# A minibinder against the helical face of a DUF4936 protein

Let's begin with the surface our binder covers: two helical stretches of a DUF4936 family protein from Oxalobacteraceae. Much of it is made of small or nonpolar residues, with lysines, an arginine and an aspartate supplying charge. The binder is a helical protein of 84 residues.

Here is the target: MDLYIYYRVGTAQAISLFGKIKGVQAMLQARLGIAGALKRRPGEQDGLQTWMEIYPDIPPAQADAFSRTLAQALADCGAADLISGERHVEQFEDVAPCA

And here is the starting design: SRAEALLAIIRAALANGAYDRSMIRMIRKQFAELAEESGDEEEAEFAREQIELLERLEDSDDMSSEEAKEVLEEMVNELREEAQ

This is the structural model for those sequences.
């Protein structure tokens, strides 16, 4: 399972949010073996950036534990307070041509 | 390991200047999990010592970024020295 999470963040909050997300991603990699990536849409509009966290290849058996660990760590470090609006979570899997 | 995860978080926090009170609280909670889940009493005792240090930082009304940085740098140094 692949997890895509996107949201808006003000440019004034971006440095702080970046450090918190990278710390959480480093923890998830070390504890659960799941590598994360952090990307943004090029440019910005009205002082807002659009960021995307990408967590590929989450084993189905670990999906609930991963999601809970991620959510708890973000709450603990206060990342939600830096985001403008909602975190949007999308789940994807490989397209099976003949499934 | 949990200890490797802690080191990774602390290094990321230092590299990105992210050591405000809420980040310190998250790090403290990770040490609490280490202390509870470790089968090695020496590791658990180390974790409990770090928890006390971080609690003093969190409870301080005048916690500065420099104090937080110094505490985290010492934690990294102690962990690296044991690995050598």
């Amino acid at each position: 399972m692949d997890l895509y999470i996107y949201y808006r963040v003000g440019t004034a909050q971006a440095i702080s949010l970046f450090g918190k997300i990278k710390g959480v991603q480093a923890m998830l990699q070390a504890r659960l073996g799941i590598a994360g990536a952090l990307k943004r849409r090029p440019g910005e509009q009205d002082g807002l950036q659009t960021w995307m966290e990408i967590y590929p290849d989450i084993p189905p058996a670990q999906a609930d534990a991963f999601s809970r660990t991620l959510a708890q760590a973000l709450a603990d470090c206060g990342a939600a307070d830096l985001i403008s609006g909602e975190r949007h979570v999308e789940q994807f899997e490989d397209v099976a041509p003949c499934a | 390991s949990r200890a490797e995860a802690l080191l990774a978080i602390i290094r990321a926090a230092l590299a990105n200047g992210a050591y405000d009170r809420s980040m310190i609280r998250m790090i403290r909670k990770q040490f609490a999990e280490l202390a509870e889940e470790s089968g090695d009493e020496e590791e658990a005792e180390f974790a409990r010592e770090q928890i006390e240090l971080l609690e003093r930082l969190e409870d301080s009304d005048d916690m500065s970024s420099e104090e937080a940085k110094e505490v985290l740098e010492e934690m990294v140094n102690e962990l690296r020295e044991e690995a050598q």

Every structure and outcome we discuss is a computed prediction, with no laboratory measurement behind it.

The binder's first helix runs along the target from Phe18 to Arg31. Its second helix covers target Ala73, Asp76 and Cys77, while binder Asp20, Lys29 and Glu33 form salt bridges with target Lys20, Asp76 and Arg31, respectively. Each mutant is made from the best design so far and compared with it, and only improvements are carried forward.

## The first helix, near target Phe18 to Gly23

Relative to the starting design, Ala12Arg makes the predicted interaction far weaker. Binder Ala12 just brushes target Lys22 and Gly23, and with arginine there, the binder cannot be placed reliably. A long, positive side chain may be both crowded and repelled by the lysine.

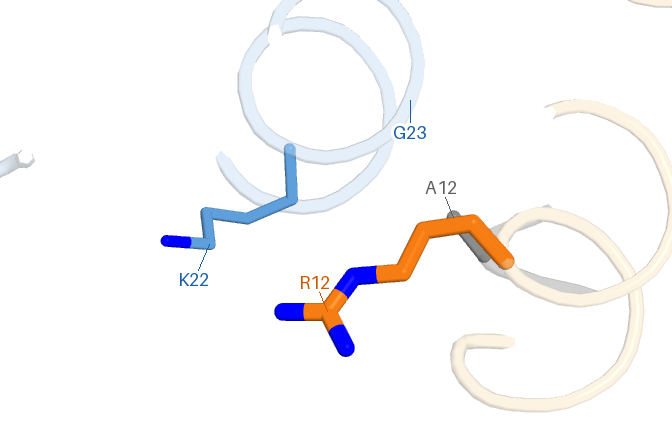
Ala12Arg, with the old side chain in gray, the new one in orange, and target Lys22 and Gly23 in blue. In every panel, a dashed line is a polar contact in that particular model; only those that persist from model to model count as bonds in the text.

The Asn16Lys mutant, also built from the starting design, is predicted to be the weaker binder. Binder Asn16 rests against target Phe18 and Gly19, whereas lysine leaves the binding arrangement uncertain. Target Lys22 is nearby, so we might suspect charge repulsion.

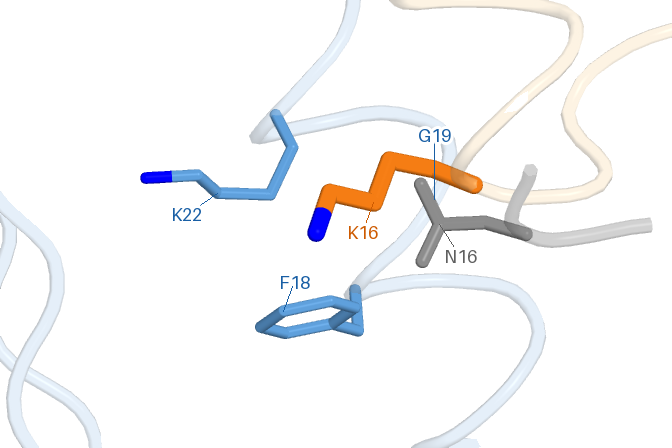
Asn16Lys beside target Phe18, Gly19 and Lys22.

## The two contact helices and the scaffold behind them

Met26Arg seems to strongly disfavor formation of the modelled complex. Met26, on the binder's second helix, nestles against target Ala73, Asp76 and Cys77, and the mutant finds no dependable fit. The aspartate could offer a salt bridge, but burying a charge in this largely nonpolar spot probably costs too much.

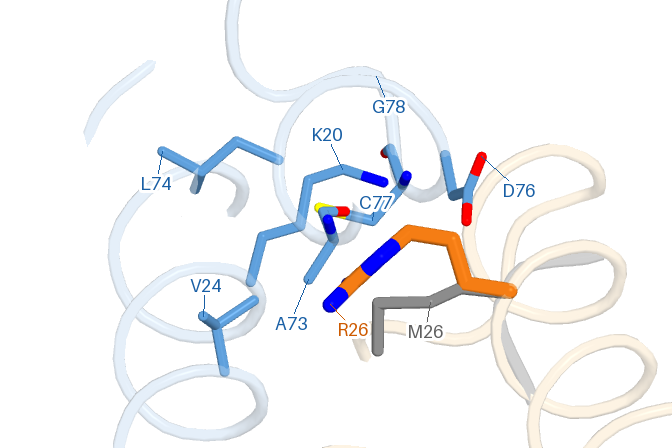
Met26Arg, laid onto the earlier design's pose, with target Lys20, Val24, Ala73, Leu74, Asp76, Cys77 and Gly78.

Judged against the starting design, Glu45Arg diminishes predicted binding. This position is on the binder's third helix, where neither side chain keeps in touch with the target. Binder Met23 even gains a contact with target Lys20, so the contacts don't explain the loss.

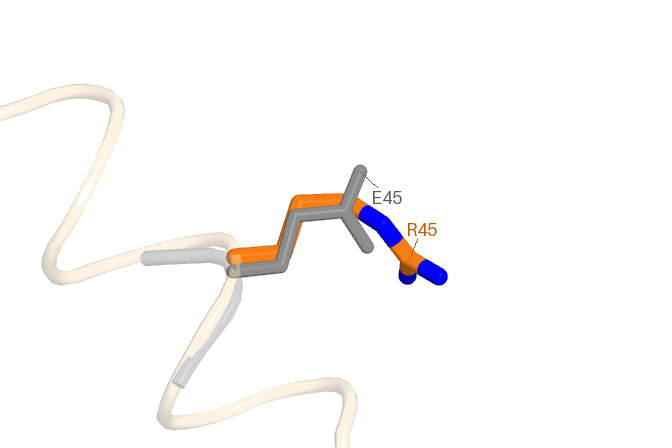
Glu45Arg, with no target residue close enough to draw.

Once Met26Ala is made, the binder is expected to grip far more loosely. We go from a methionine seated against target Ala73, Asp76 and Cys77 to an ill-defined complex. Alanine is nonpolar too, but presumably too short to fill that space.

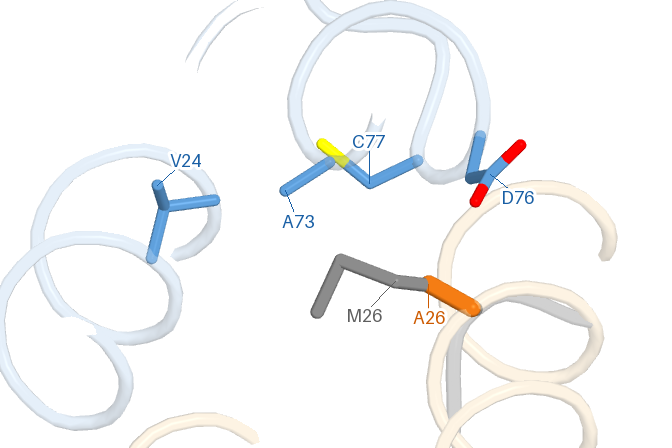
Met26Ala, laid onto the earlier design's pose, with target Val24, Ala73, Asp76 and Cys77.

Asn16Arg probably impairs binding, according to the prediction. The asparagine's contact with target Phe18 and Gly19 gives way to an uncertain placement, just as it does with lysine. That strengthens our suspicion that positive charge is unwelcome near target Lys22.

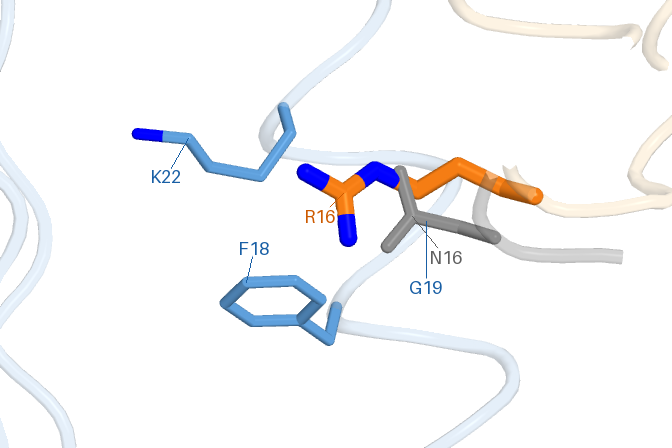
Asn16Arg beside target Phe18, Gly19 and Lys22.

Relative to the best design so far, still the original, Met26Asn makes the computed interaction far weaker. The binder no longer settles convincingly over target Ala73, Asp76 and Cys77. Asparagine is shorter than methionine and polar, so together with arginine and alanine it suggests that this site needs both bulk and hydrophobicity.

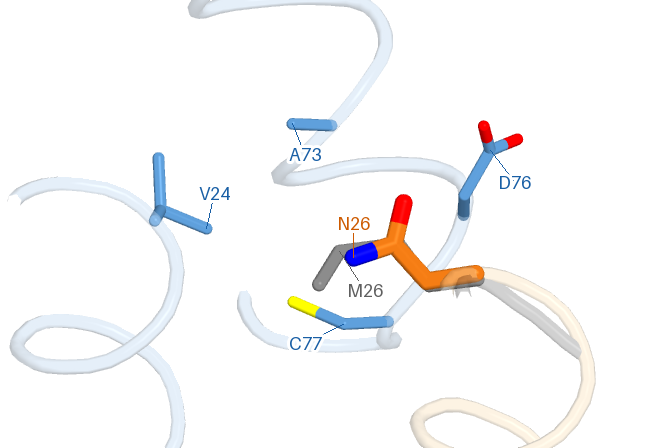
Met26Asn, laid onto the earlier design's pose, with target Val24, Ala73, Asp76 and Cys77.

The Ser22Gly mutant comes from the same parent, and it is predicted to be by far the stronger binder. Ser22, early in the binder's second helix, lies against target Cys77 and hydrogen-bonds to its backbone and to target Lys20. Glycine only grazes those residues and target Asp76. However, binder Met23 now settles against target Lys20 and Cys77, and binder Arg2 against target Arg31.

Why might losing hydrogen bonds help? Such bonds compete with water and can be worth little, while removing a side chain may let its neighbors fit better. We carry Ser22Gly forward.

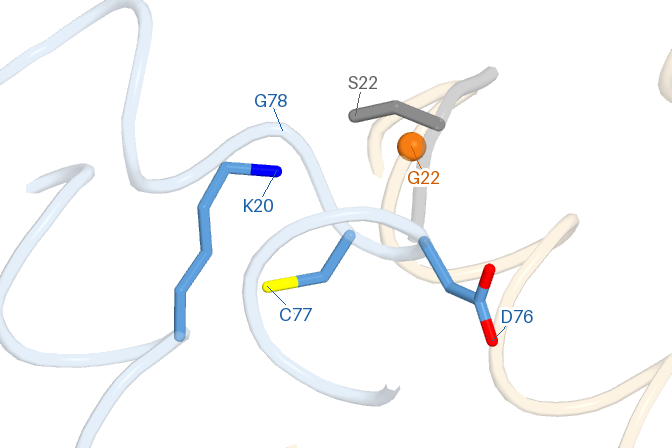
Ser22Gly beside target Lys20, Asp76, Cys77 and Gly78.

## The first helix, near target Ala26 to Arg31

Relative to the Gly22 design, Ala5Lys seems to leave predicted complex formation essentially unaffected. Binder Ala5 sits against target Arg31, while lysine only skims Ala30 and Arg31. Elsewhere, binder Met26 and Gln30 gain contact with target Met27, and binder Leu34 with target Arg31, but binder Arg2 leaves Arg31 and binder Asn16 leaves target Phe18. These shifts may cancel, and alanine stays.

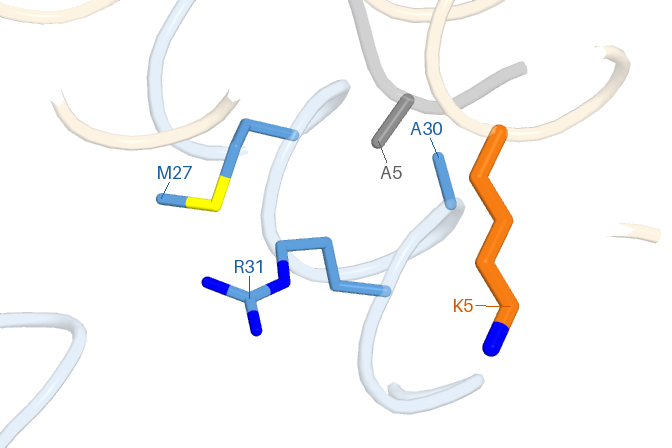
Ala5Lys beside target Met27, Ala30 and Arg31.

Judged against the best design so far, Ala8Trp greatly diminishes computed binding. Binder Ala8 meets target Ala26 directly, and with tryptophan no trustworthy complex emerges. Facing alanines let helices approach closely, which probably leaves no room for a large ring.

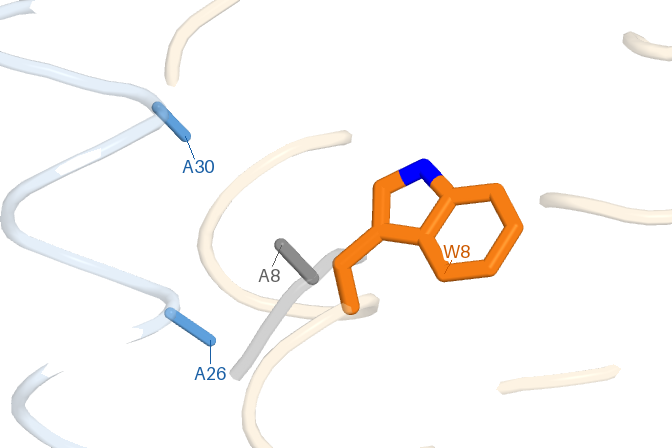
Ala8Trp, laid onto the earlier design's pose, with target Ala26 and Ala30.

With Ala8Asp, the binder is expected to hold the target more loosely. Aspartate keeps only a glancing contact with target Ala26, binder Arg2 stops resting on target Arg31, and binder Met26 loses a contact with target Val24. The penalty is milder than tryptophan's, and both fit a preference for something small and nonpolar. We keep Ala8.

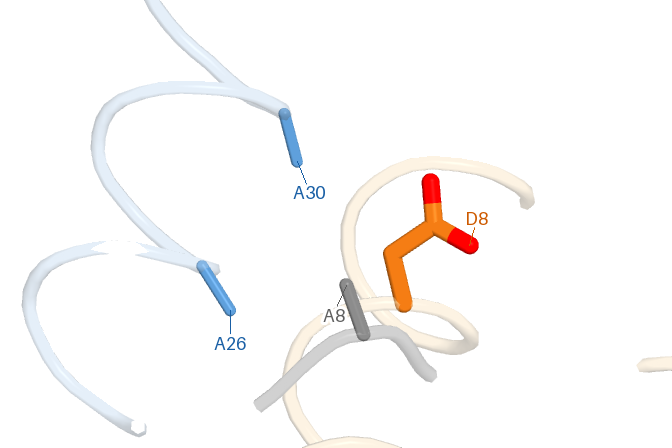
Ala8Asp beside target Ala26 and Ala30.

## The polar positions and an outlying loop

Asn16Ser, Arg25Met and Glu33Met together are predicted to impair binding severely. Beforehand, binder Asn16 lies against target Phe18 and Gly19, binder Arg25 lightly touches target Asp76, and binder Glu33 pairs with target Arg31. Afterward, the binder's position is in doubt. Losing the salt bridge is a plausible cause, but we cannot separate the three mutations.

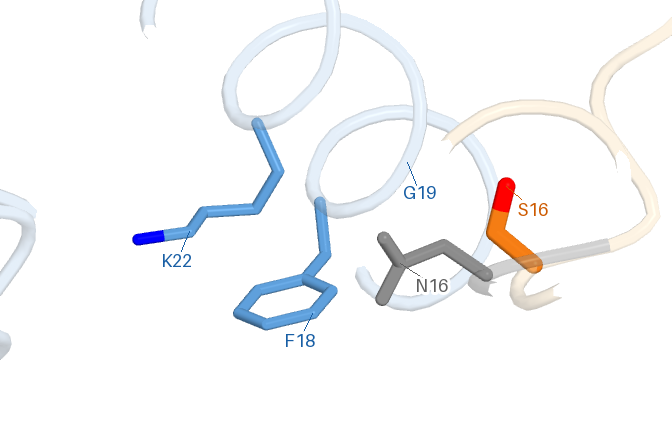
Asn16Ser beside target Phe18, Gly19 and Lys22.

Relative to the best design so far, Asn16Tyr makes the modelled interaction neither stronger nor weaker. Tyrosine preserves the contacts with target Phe18 and Gly19 and also reaches Lys22. So a large side chain can fit, which again points to charge as the likely trouble with lysine and arginine. Asn16 stays.

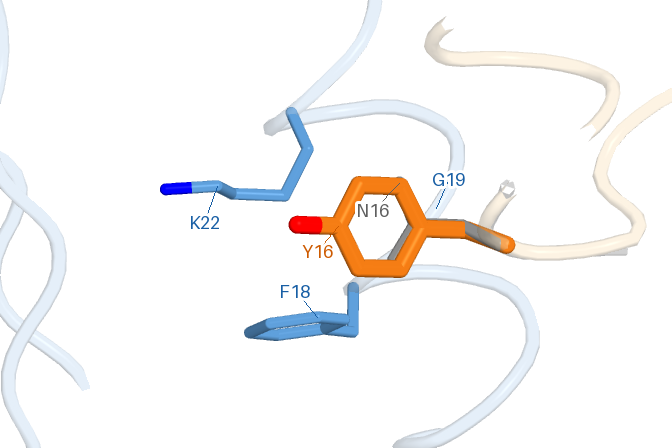
Asn16Tyr beside target Phe18, Gly19 and Lys22.

The Asp40Ser mutant, built from the Gly22 design, is predicted to bind about as well as its parent. Neither side chain at this binder loop position makes lasting contact with the target, consistent with a neutral result. We keep the aspartate.

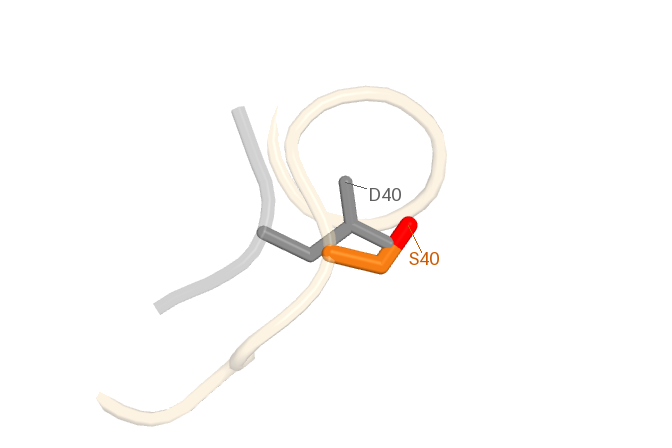
Asp40Ser, with no target residue close enough to draw.

## The nonpolar contacts and their surroundings

Met26Leu seems to favor formation of the predicted complex. Leucine keeps methionine's contacts with target Ala73, Asp76 and Cys77, though not with Val24. Binder Ile9 gains contact with target Gly23 and binder Gln30 with target Met27, while binder Arg2 no longer leans on target Arg31.

Leucine offers the nonpolar bulk that the earlier replacements lack, and its shorter, branched shape may let the neighboring residues close in. We carry it forward alongside Gly22.

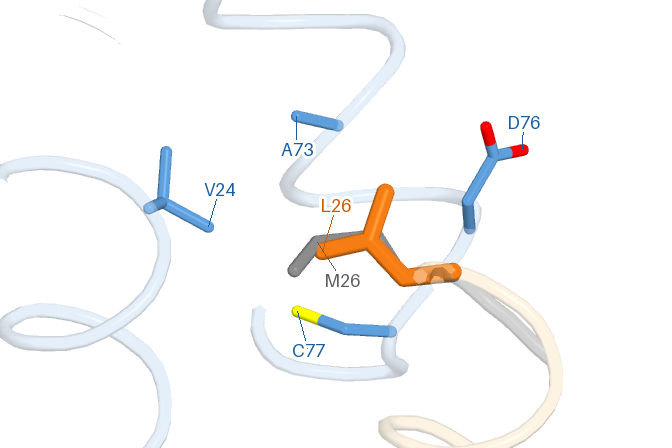
Met26Leu beside target Val24, Ala73, Asp76 and Cys77.

Judged against that design, Ala3Leu, Ile9Leu and Lys29Arg together improve predicted binding. Binder position 3 has no persistent target contact before or after. Binder Leu9 covers target Gly23 and Met27 as isoleucine does, and binder Arg29 retains lysine's packing and salt bridge with target Asp76. Binder Gln30 loses its hydrogen bond to target Arg31. These contacts don't explain the gain, and no single mutation can take the credit. All three go forward.

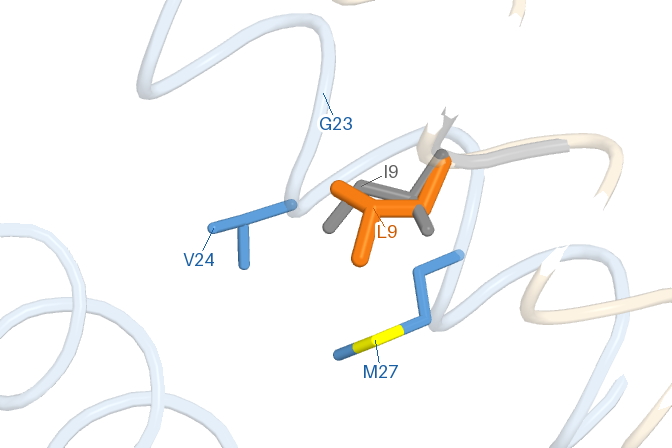
Ile9Leu beside target Gly23, Val24 and Met27.

Asn16Tyr, Arg56Lys and Val71Ala together probably make no difference to computed binding. Tyrosine again adds target Lys22 to the contacts with Phe18 and Gly19. Positions 56 and 71, on the binder's third and fourth helices, do not consistently engage the target in either form. None of these mutations is kept.

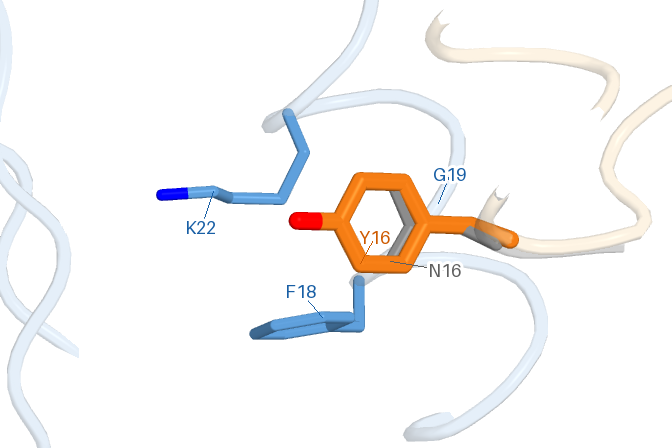
Asn16Tyr with target Phe18, Gly19 and Lys22.

## The interface as a whole

The best design overall carries Ala3Leu, Ile9Leu, Ser22Gly, Met26Leu and Lys29Arg. It is predicted to bind far better than the starting design, and its interface is modelled with confidence.

Here is its sequence: SRLEALLALIRAALANGAYDRGMIRLIRRQFAELAEESGDEEEAEFAREQIELLERLEDSDDMSSEEAKEVLEEMVNELREEAQ

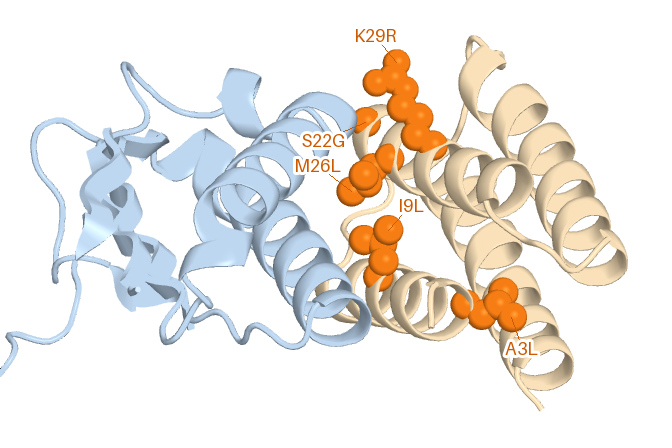
The final complex, with the target in pale blue, the binder in pale orange, and side chains that differ from the start as orange spheres.

So what does this target want from a binder? The predictions favor a substantial nonpolar side chain at binder position 26, against target Ala73, Asp76 and Cys77. Leucine is the best of those tried, while tiny, polar or positively charged replacements fare very poorly. They also favor glycine over serine at binder position 22, with the neighboring Met23 meeting target Lys20 and Cys77.

Along the binder's first helix, they favor alanine at positions 8 and 12, and the best design has Leu9 over target Gly23 and Met27. Binder position 16 accepts asparagine or tyrosine. They argue against a bulky ring or negative charge at position 8, and against long, positive side chains at 12 and 16, near target Lys22.

Around this packing, the favored design keeps salt bridges from binder Asp20, Arg29 and Glu33 to target Lys20, Asp76 and Arg31, although no mutant isolates their worth. Above all, the predictions favor a close fit, with small residues where the helices meet and nonpolar bulk where there is room for it.